Designing a helical minibinder against a DUF86 domain-containing protein

A protein surface that mixes nonpolar side chains with charged and polar ones poses a chemical problem: a binder must shield the first kind from water without stripping the second of hydrogen-bonding partners. The target here, a DUF86 domain-containing protein from Candidatus Methanofastidiosa, presents such a surface, mostly on helices. Every structure and binding effect described here is predicted by computation, not measured.

Target sequence: MKNNVVYLKHIIDSINKIEEFTKFVNYGEFMKNNLVQSAVILNLEIIGETSKHIPLHIKERSFPFYWSFFEDLGNNLIQYYYEVDLELVWETINFRLPELKTQVMDLLCTLDE

Starting binder, 63 residues: MTIKEKFQFAGQMYKLYLAVMAEADDDDDDDAEELYEKAERLYEIAESYQDQMKDAYEEQKDE

The predicted pose of the binder on its target:
């Protein structure tokens, strides 16, 4: 409990960093830019690892959103760094990450009260 | 260090930060303060590497 707001804010910070690194980067540029790829991968790892420290009863408020998707992705990125599925990473940051941001922002609104 | 190695190191420092934060949450108030100070330094190290790489990215865009 005492650190949950800190962890949720870290997740938001990492989402914002991903958005900053990619806001002027299209798919082709992403696939060629090792620095942007590495920055995105690191922040997805941070999101996954930080999520593991958030209690289940808080994550259940986001049902049916699957926090485990990001936890599992983070584990795969750490373990298989040289074989990263960059297509999955690109799809994640464009089509799944916005939903995570919404869920975390909603949780912060209820917890910061 | 390569770009990838710097990001990997930042990730390692962040994981250690989380472990120290979890340890601090379990300790006495006095011991917890030292652990929270250690965690803050680890977090700052991880953030410093990301800041350095963000600066490098911005320099690349000028080319």

The binder lays two helices against the target. The first runs from target Leu35 and Tyr81, past Leu42 and Ile46, to Tyr7 and Asn3. The second meets target His10, Lys17 and Phe21. Each step makes substitutions in the binder and is compared with the baseline, the best design so far.

1. Swap in valine for Ile3, tyrosine for Phe7, phenylalanine for Tyr14 and valine for Gln50, and the predicted result is a much weaker binder. Without its hydroxyl, position 14 cannot hydrogen-bond to target Thr50, and without its amide, position 50 loses target Asn43. Position 7 trades target Ala39 for Tyr81. The lost polar pairings may explain the decline, and the starting design remains the baseline.

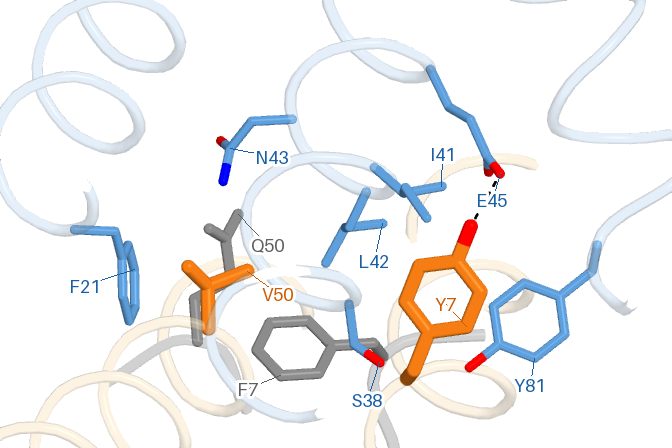
Tyrosine in place of Phe7 and valine in place of Gln50 near target Ser38, Leu42, Asn43 and Tyr81, with old side chains gray, new ones orange and target residues blue. The close-ups each come from a single predicted structure, whose polar contacts are dashed; the discussion ignores those that don't recur across predictions.

2. The variant with tyrosine in place of Lys15 and serine in place of Tyr43 is predicted to bind much worse. The new tyrosine still lies against target Glu49 but offers that carboxylate no positive charge. Serine appears too short to reach target His10. New hydrogen bonds from binder Asp25 to target Asn3 and Tyr7 do not compensate.

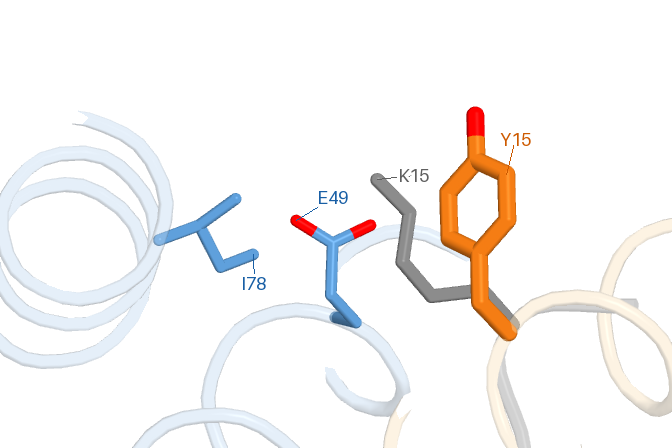
Tyrosine in place of Lys15, beside target Glu49 and Ile78.

3. Once tryptophan replaces Phe7 and valine replaces Tyr43, the modelled interaction is severely undermined. The larger ring adds target Phe21 to its neighbors, but valine leaves target His10, and the hydrogen bonds to target Thr50 and Asn43 disappear. Extra contact in one place can accompany losses elsewhere.

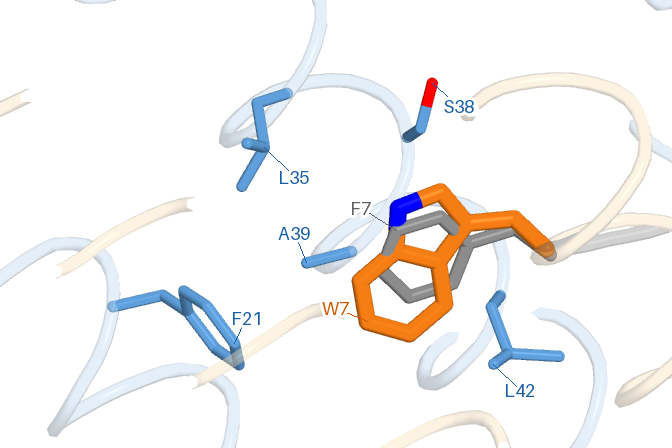
Tryptophan in place of Phe7, among target Phe21, Ser38, Ala39 and Leu42.

4. For lysine in place of Gln50 and tryptophan in place of Tyr57, the predicted consequence for complex formation is a loss. Tryptophan keeps target Phe21, Leu35 and Val36 and adds Val25. Lysine gives up the hydrogen bond to target Asn43 and brings a positive charge near target Lys17, which makes it the likelier cause.

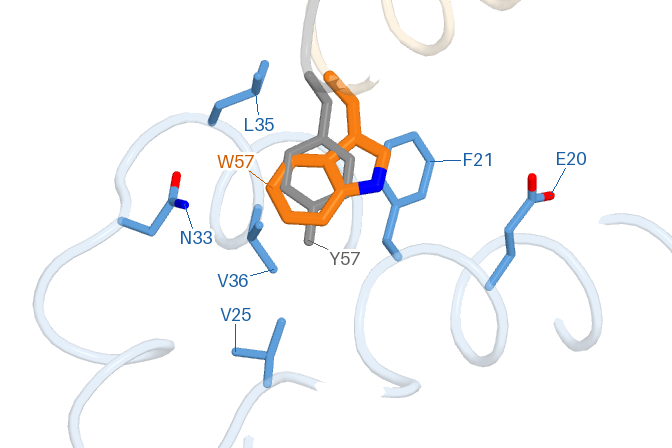
Tryptophan in place of Tyr57, beside target Phe21, Val25, Leu35 and Val36.

5. What leucine in place of Phe7, Gly11 and Tyr57, together with lysine in place of Leu18, does to predicted binding is weaken it greatly. No reliable complex emerges, so the new contacts are unknown. The substitutions remove rings from both helices and put a charge where leucine met target Tyr7, Glu49 and His53.

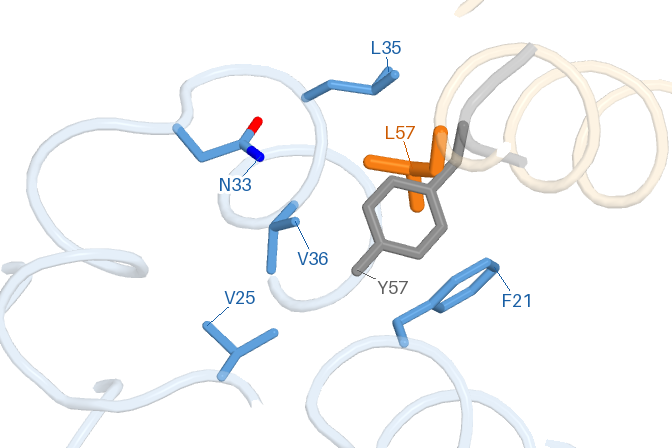
Leucine in place of Tyr57, with target Phe21, Leu35 and Val36.

6. Swap in phenylalanine for both Asp25 and Tyr43, arginine for Tyr57 and asparagine for Gln60, and the binder is expected to end up far weaker. Binder Phe25 reaches target Asn3, Val6 and Tyr7, and binder Phe43 retains target His10. Arginine, however, keeps only Leu35 of the target's nonpolar Phe21, Leu35 and Val36 patch, and binder Tyr14 loses target Thr50. Both losses may contribute.

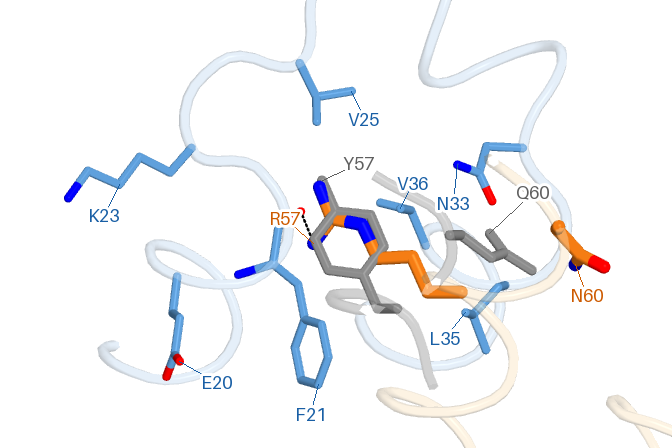
Arginine in place of Tyr57 and asparagine in place of Gln60, near target Phe21, Asn33, Leu35 and Val36.

7. The variant with histidine in place of Phe7 and phenylalanine in place of Gly11 is predicted to bind better. Glycine, having no side chain, only grazed target Leu42; the new ring lies against target Leu42, Glu45, Ile46, Glu49 and Ile78. One helical turn away, histidine nestles by target Ile41 and Leu42 while hydrogen-bonding to target Ser38, Glu45 and Tyr81. The pair plausibly fills a gap and satisfies its polar rim, though their contributions cannot be separated. This design becomes the baseline.

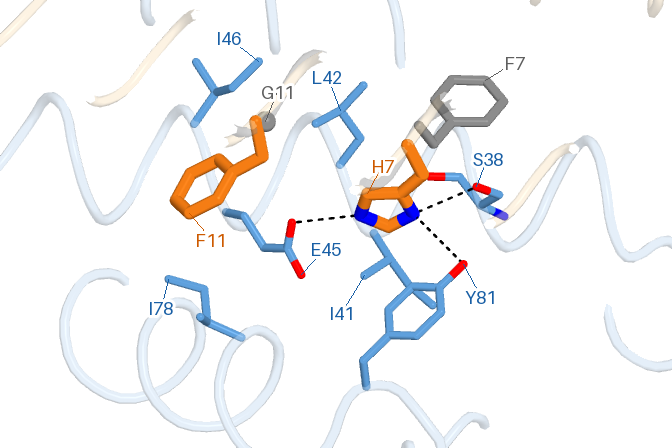
Histidine in place of Phe7 and phenylalanine in place of Gly11, among target Ser38, Leu42, Glu45, Ile46, Ile78 and Tyr81.

8. Once leucine replaces both His7 and Tyr43, the computed interaction is undermined. At position 7, leucine touches target Ser38 and Leu42 but can form none of the imidazole's hydrogen bonds. Position 43 still meets target His10, while the salt bridge from binder Glu47 to target Lys17 is lost. Nonpolar contact seems an incomplete replacement for these pairings.

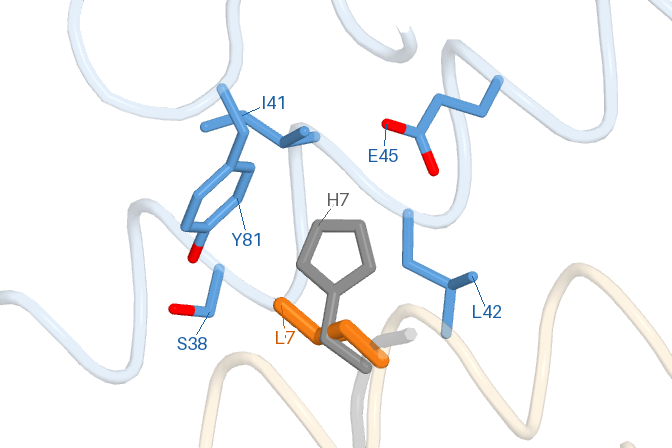
Leucine in place of His7, beside target Ser38, Leu42, Glu45 and Tyr81.

9. With leucine in place of Tyr14, tryptophan in place of Tyr36 and Gln50, and tyrosine in place of Glu47, the predicted effect on complex formation is a large loss. The binder finds no dependable position. The original side chains had polar partners in target Thr50, Asn3, Asn43 and Lys17, respectively, and disturbing them all may be too much.

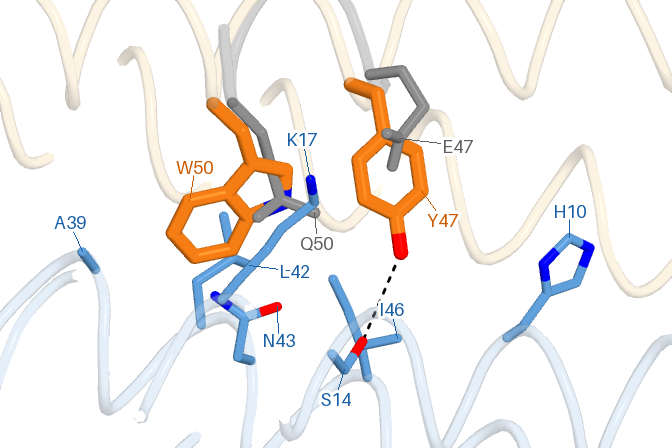
Tryptophan in place of Gln50 and tyrosine in place of Glu47, near target Lys17, Leu42 and Asn43.

10. Serine in place of Met21 and asparagine in place of Tyr43 weaken predicted binding greatly. Serine hydrogen-bonds to target Asn3 and Tyr7, which methionine had covered, and asparagine scarcely reaches target His10. Exposed hydrogen bonds compete with water, so they may not repay the surface that the larger side chains buried.

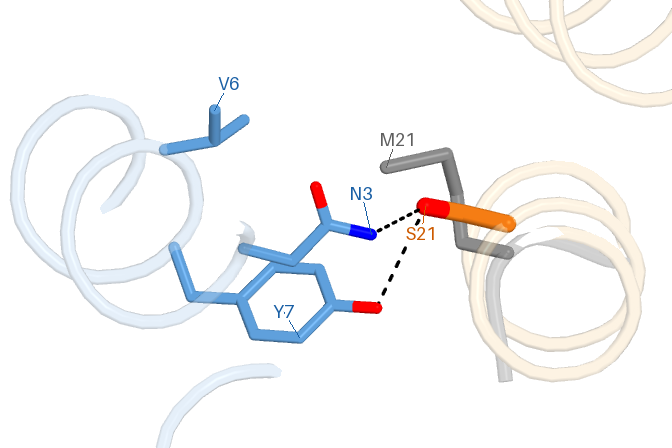
Serine in place of Met21, beside target Asn3, Val6 and Tyr7.

11. Swap in lysine for Phe11 and arginine for Lys15, and the model gives a much weaker binder. Although target Glu45 and Glu49 are close, neither new side chain forms a salt bridge, and both only brush the surface. Binder Tyr14 also loses target Thr50. Position 11 appears to need nonpolar bulk more than a complementary charge.

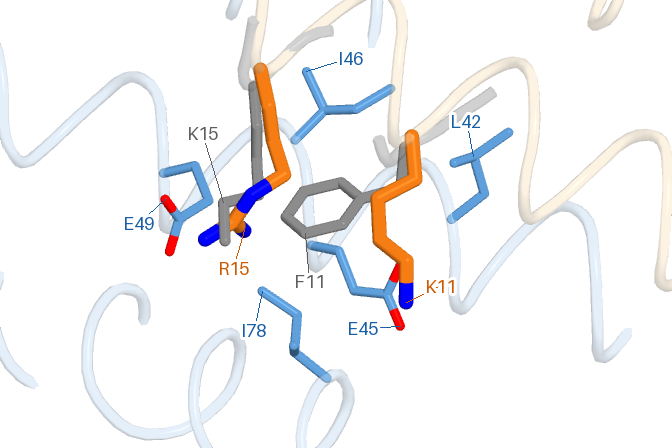
Lysine in place of Phe11 and arginine in place of Lys15, near target Leu42, Glu45, Glu49 and Ile78.

12. The variant with isoleucine in place of Phe11 and serine in place of Tyr17 is expected to bind far worse. Isoleucine keeps target Glu45, Ile46 and Ile78 but misses Leu42 and Glu49, suggesting that shape matters as well as hydrophobicity. Serine loses both the packing and the hydrogen bond with target His10, and binder Tyr14 taking up that partner does not rescue the design.

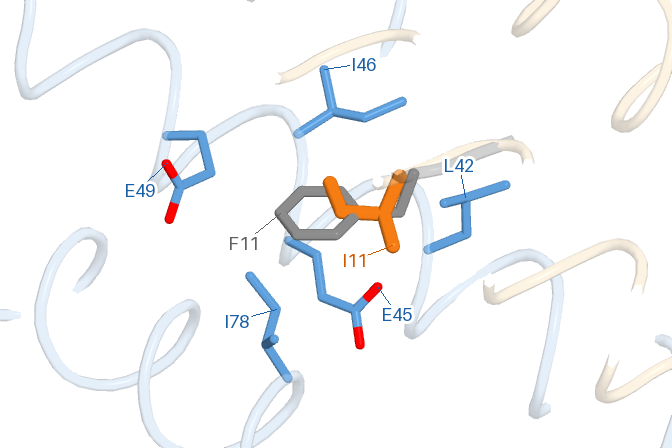
Isoleucine in place of Phe11, among target Leu42, Glu45, Ile46, Glu49 and Ile78.

13. Once glutamate replaces Ala10, leucine replaces Lys15, arginine replaces Leu18 and phenylalanine replaces Gln60, the predicted interaction is severely undermined. No convincing arrangement is found. Charges now occupy positions that rested against target Leu42 and Tyr7, and position 60 loses the amide that paired with target Asn33. Any of these could be responsible.

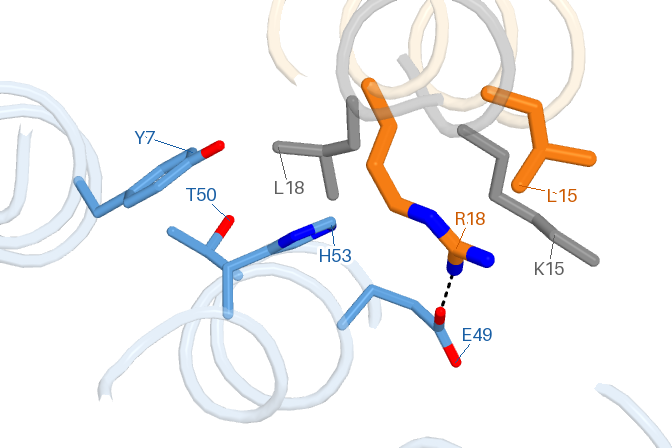
Arginine in place of Leu18 and leucine in place of Lys15, near target Tyr7, Glu49 and His53.

14. For histidine in place of Gln8, tryptophan in place of Tyr14, leucine in place of Tyr17 and glycine in place of Asp25, the computed consequence is a large loss of binding. The binder's placement becomes uncertain. The hydroxyls that engaged target Thr50 and His10 are gone, and glycine may also loosen the end of the first helix.

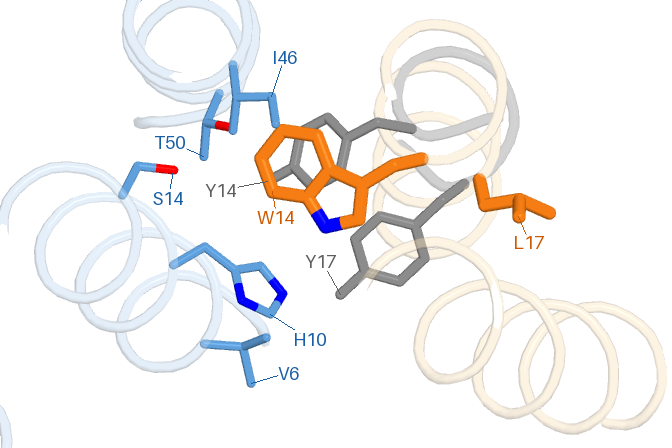
Tryptophan in place of Tyr14 and leucine in place of Tyr17, laid onto the baseline's pose near target His10, Ile46 and Thr50.

15. What valine in place of Ile3, aspartate in place of Lys4, leucine in place of Ala56 and arginine in place of Lys61 do to predicted binding is strengthen it. Valine keeps target Leu35, which the new leucine now covers more fully than alanine did. Aspartate accepts a hydrogen bond from target Tyr81, and arginine reaches target Phe24, where lysine had no lasting contact. The gain may be shared among these additions at the edge of the site. All are carried into the new baseline.

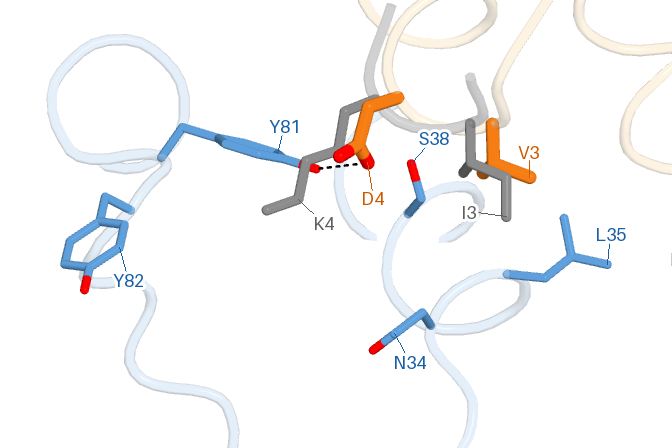
Aspartate in place of Lys4 and valine in place of Ile3, beside target Leu35, Ser38, Tyr81 and Tyr82.

16. Swap in alanine for Glu37 and arginine for Lys54, and the binder is predicted to bind much like the baseline. Position 37 stays clear of the target, and arginine only skims target Lys17 and Phe21. Binder His7 loses its hydrogen bond to target Ser38 without evident cost. The baseline is retained.

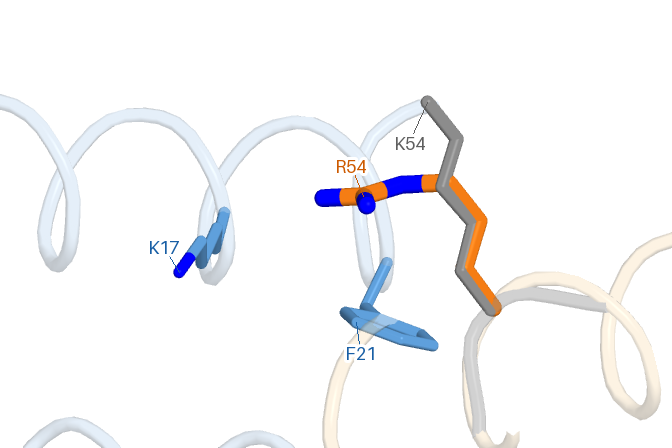
Arginine in place of Lys54, near target Lys17 and Phe21.

17. The variant with glutamine in place of Val3, phenylalanine in place of Tyr17, arginine in place of Leu18 and tryptophan in place of Tyr43 binds much worse in the model. It has no well-defined bound structure. Both tyrosines that met target His10 are altered, and position 18 is charged, as in steps 5 and 13. That recurrence casts suspicion on charge there without proving the case.

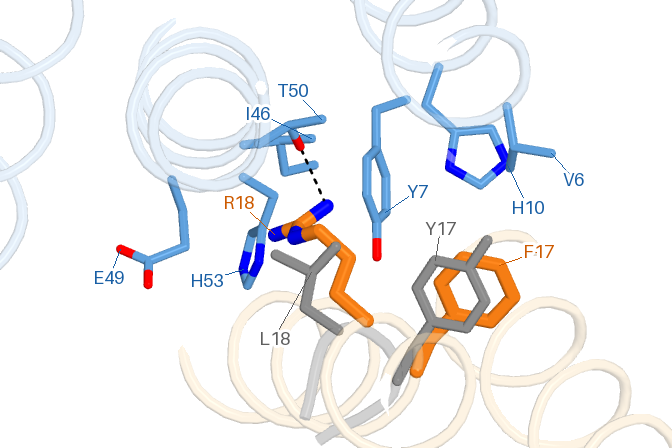
Arginine in place of Leu18 and phenylalanine in place of Tyr17, near target Tyr7, His10, Glu49 and His53.

18. Once tyrosine replaces His7 and histidine replaces Tyr43, the predicted interaction is greatly weakened. Tyrosine lies against target Ser38, Ile41 and Leu42 but makes neither of the hydrogen bonds to Ser38 and Glu45, and binder Asp4 shifts from target Tyr81 to Ser38. Position 43 still touches target His10. The larger ring may disrupt the polar network around position 7.

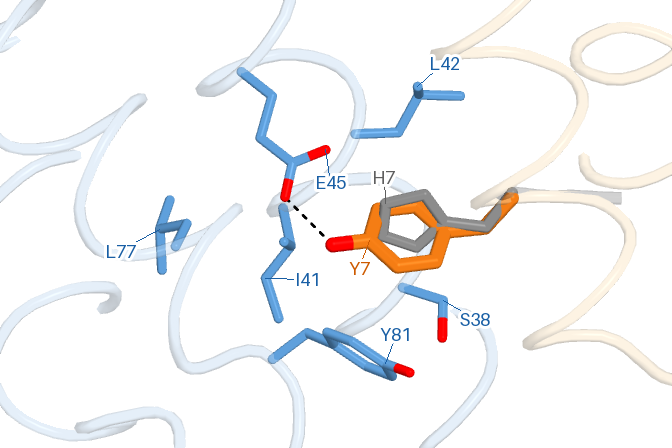
Tyrosine in place of His7, among target Ser38, Ile41, Leu42, Glu45 and Tyr81.

19. With arginine in place of Lys54 and histidine in place of Tyr57, the predicted consequence for complex formation is little difference. Arginine remains peripheral. Histidine loses target Val36 but, like tyrosine, lies against target Phe21 and hydrogen-bonds to its backbone, which may be what matters here. Binder Gln60 releases target Asn33 and Leu35 without apparent penalty. The baseline stands.

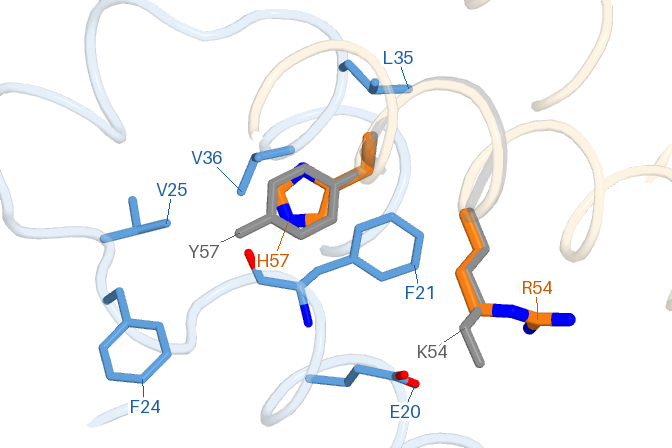
Histidine in place of Tyr57 and arginine in place of Lys54, near target Glu20, Phe21 and Val36.

The best design is that of step 15, which also carries the substitutions of step 7. It is predicted to bind far better than the starting design, through a confidently modelled interface.

Final binder: MTVDEKHQFAFQMYKLYLAVMAEADDDDDDDAEELYEKAERLYEIAESYQDQMKDLYEEQRDE

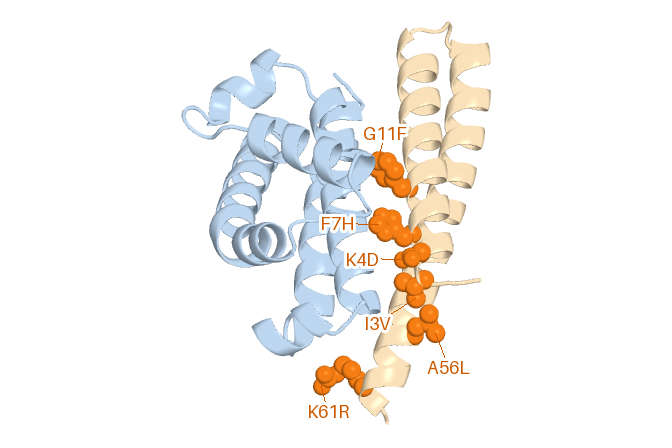
The final complex, with the target pale blue, the binder pale orange and side chains that differ from the start as orange spheres.

Because substitutions always come in groups, the preferences of single positions remain inferences. At the center, the predictions favor phenylalanine at binder position 11, spanning target Leu42, Ile46 and Ile78, beside histidine at 7, a small polar ring that can pair with target Glu45 and Ser38. They favor tyrosine at binder position 14 for target Thr50, tyrosines at 17 and 43 around target His10, and glutamate at 47 and glutamine at 50 for target Lys17 and Asn43. Binder leucine 18 and methionine 21 supply nonpolar cover for target Tyr7.

At the edge, the predictions favor nonpolar side chains at binder positions 3 and 56 around target Leu35, aspartate at 4 for target Tyr81, tyrosine or histidine at 57 against target Phe21, and arginine at 61 by target Phe24. Binder positions 37 and 54 tolerate the changes tried. The predictions argue against charge at positions 11 and 18, shortening the side chains that meet target His10, and giving up the central polar pairings for bulk alone.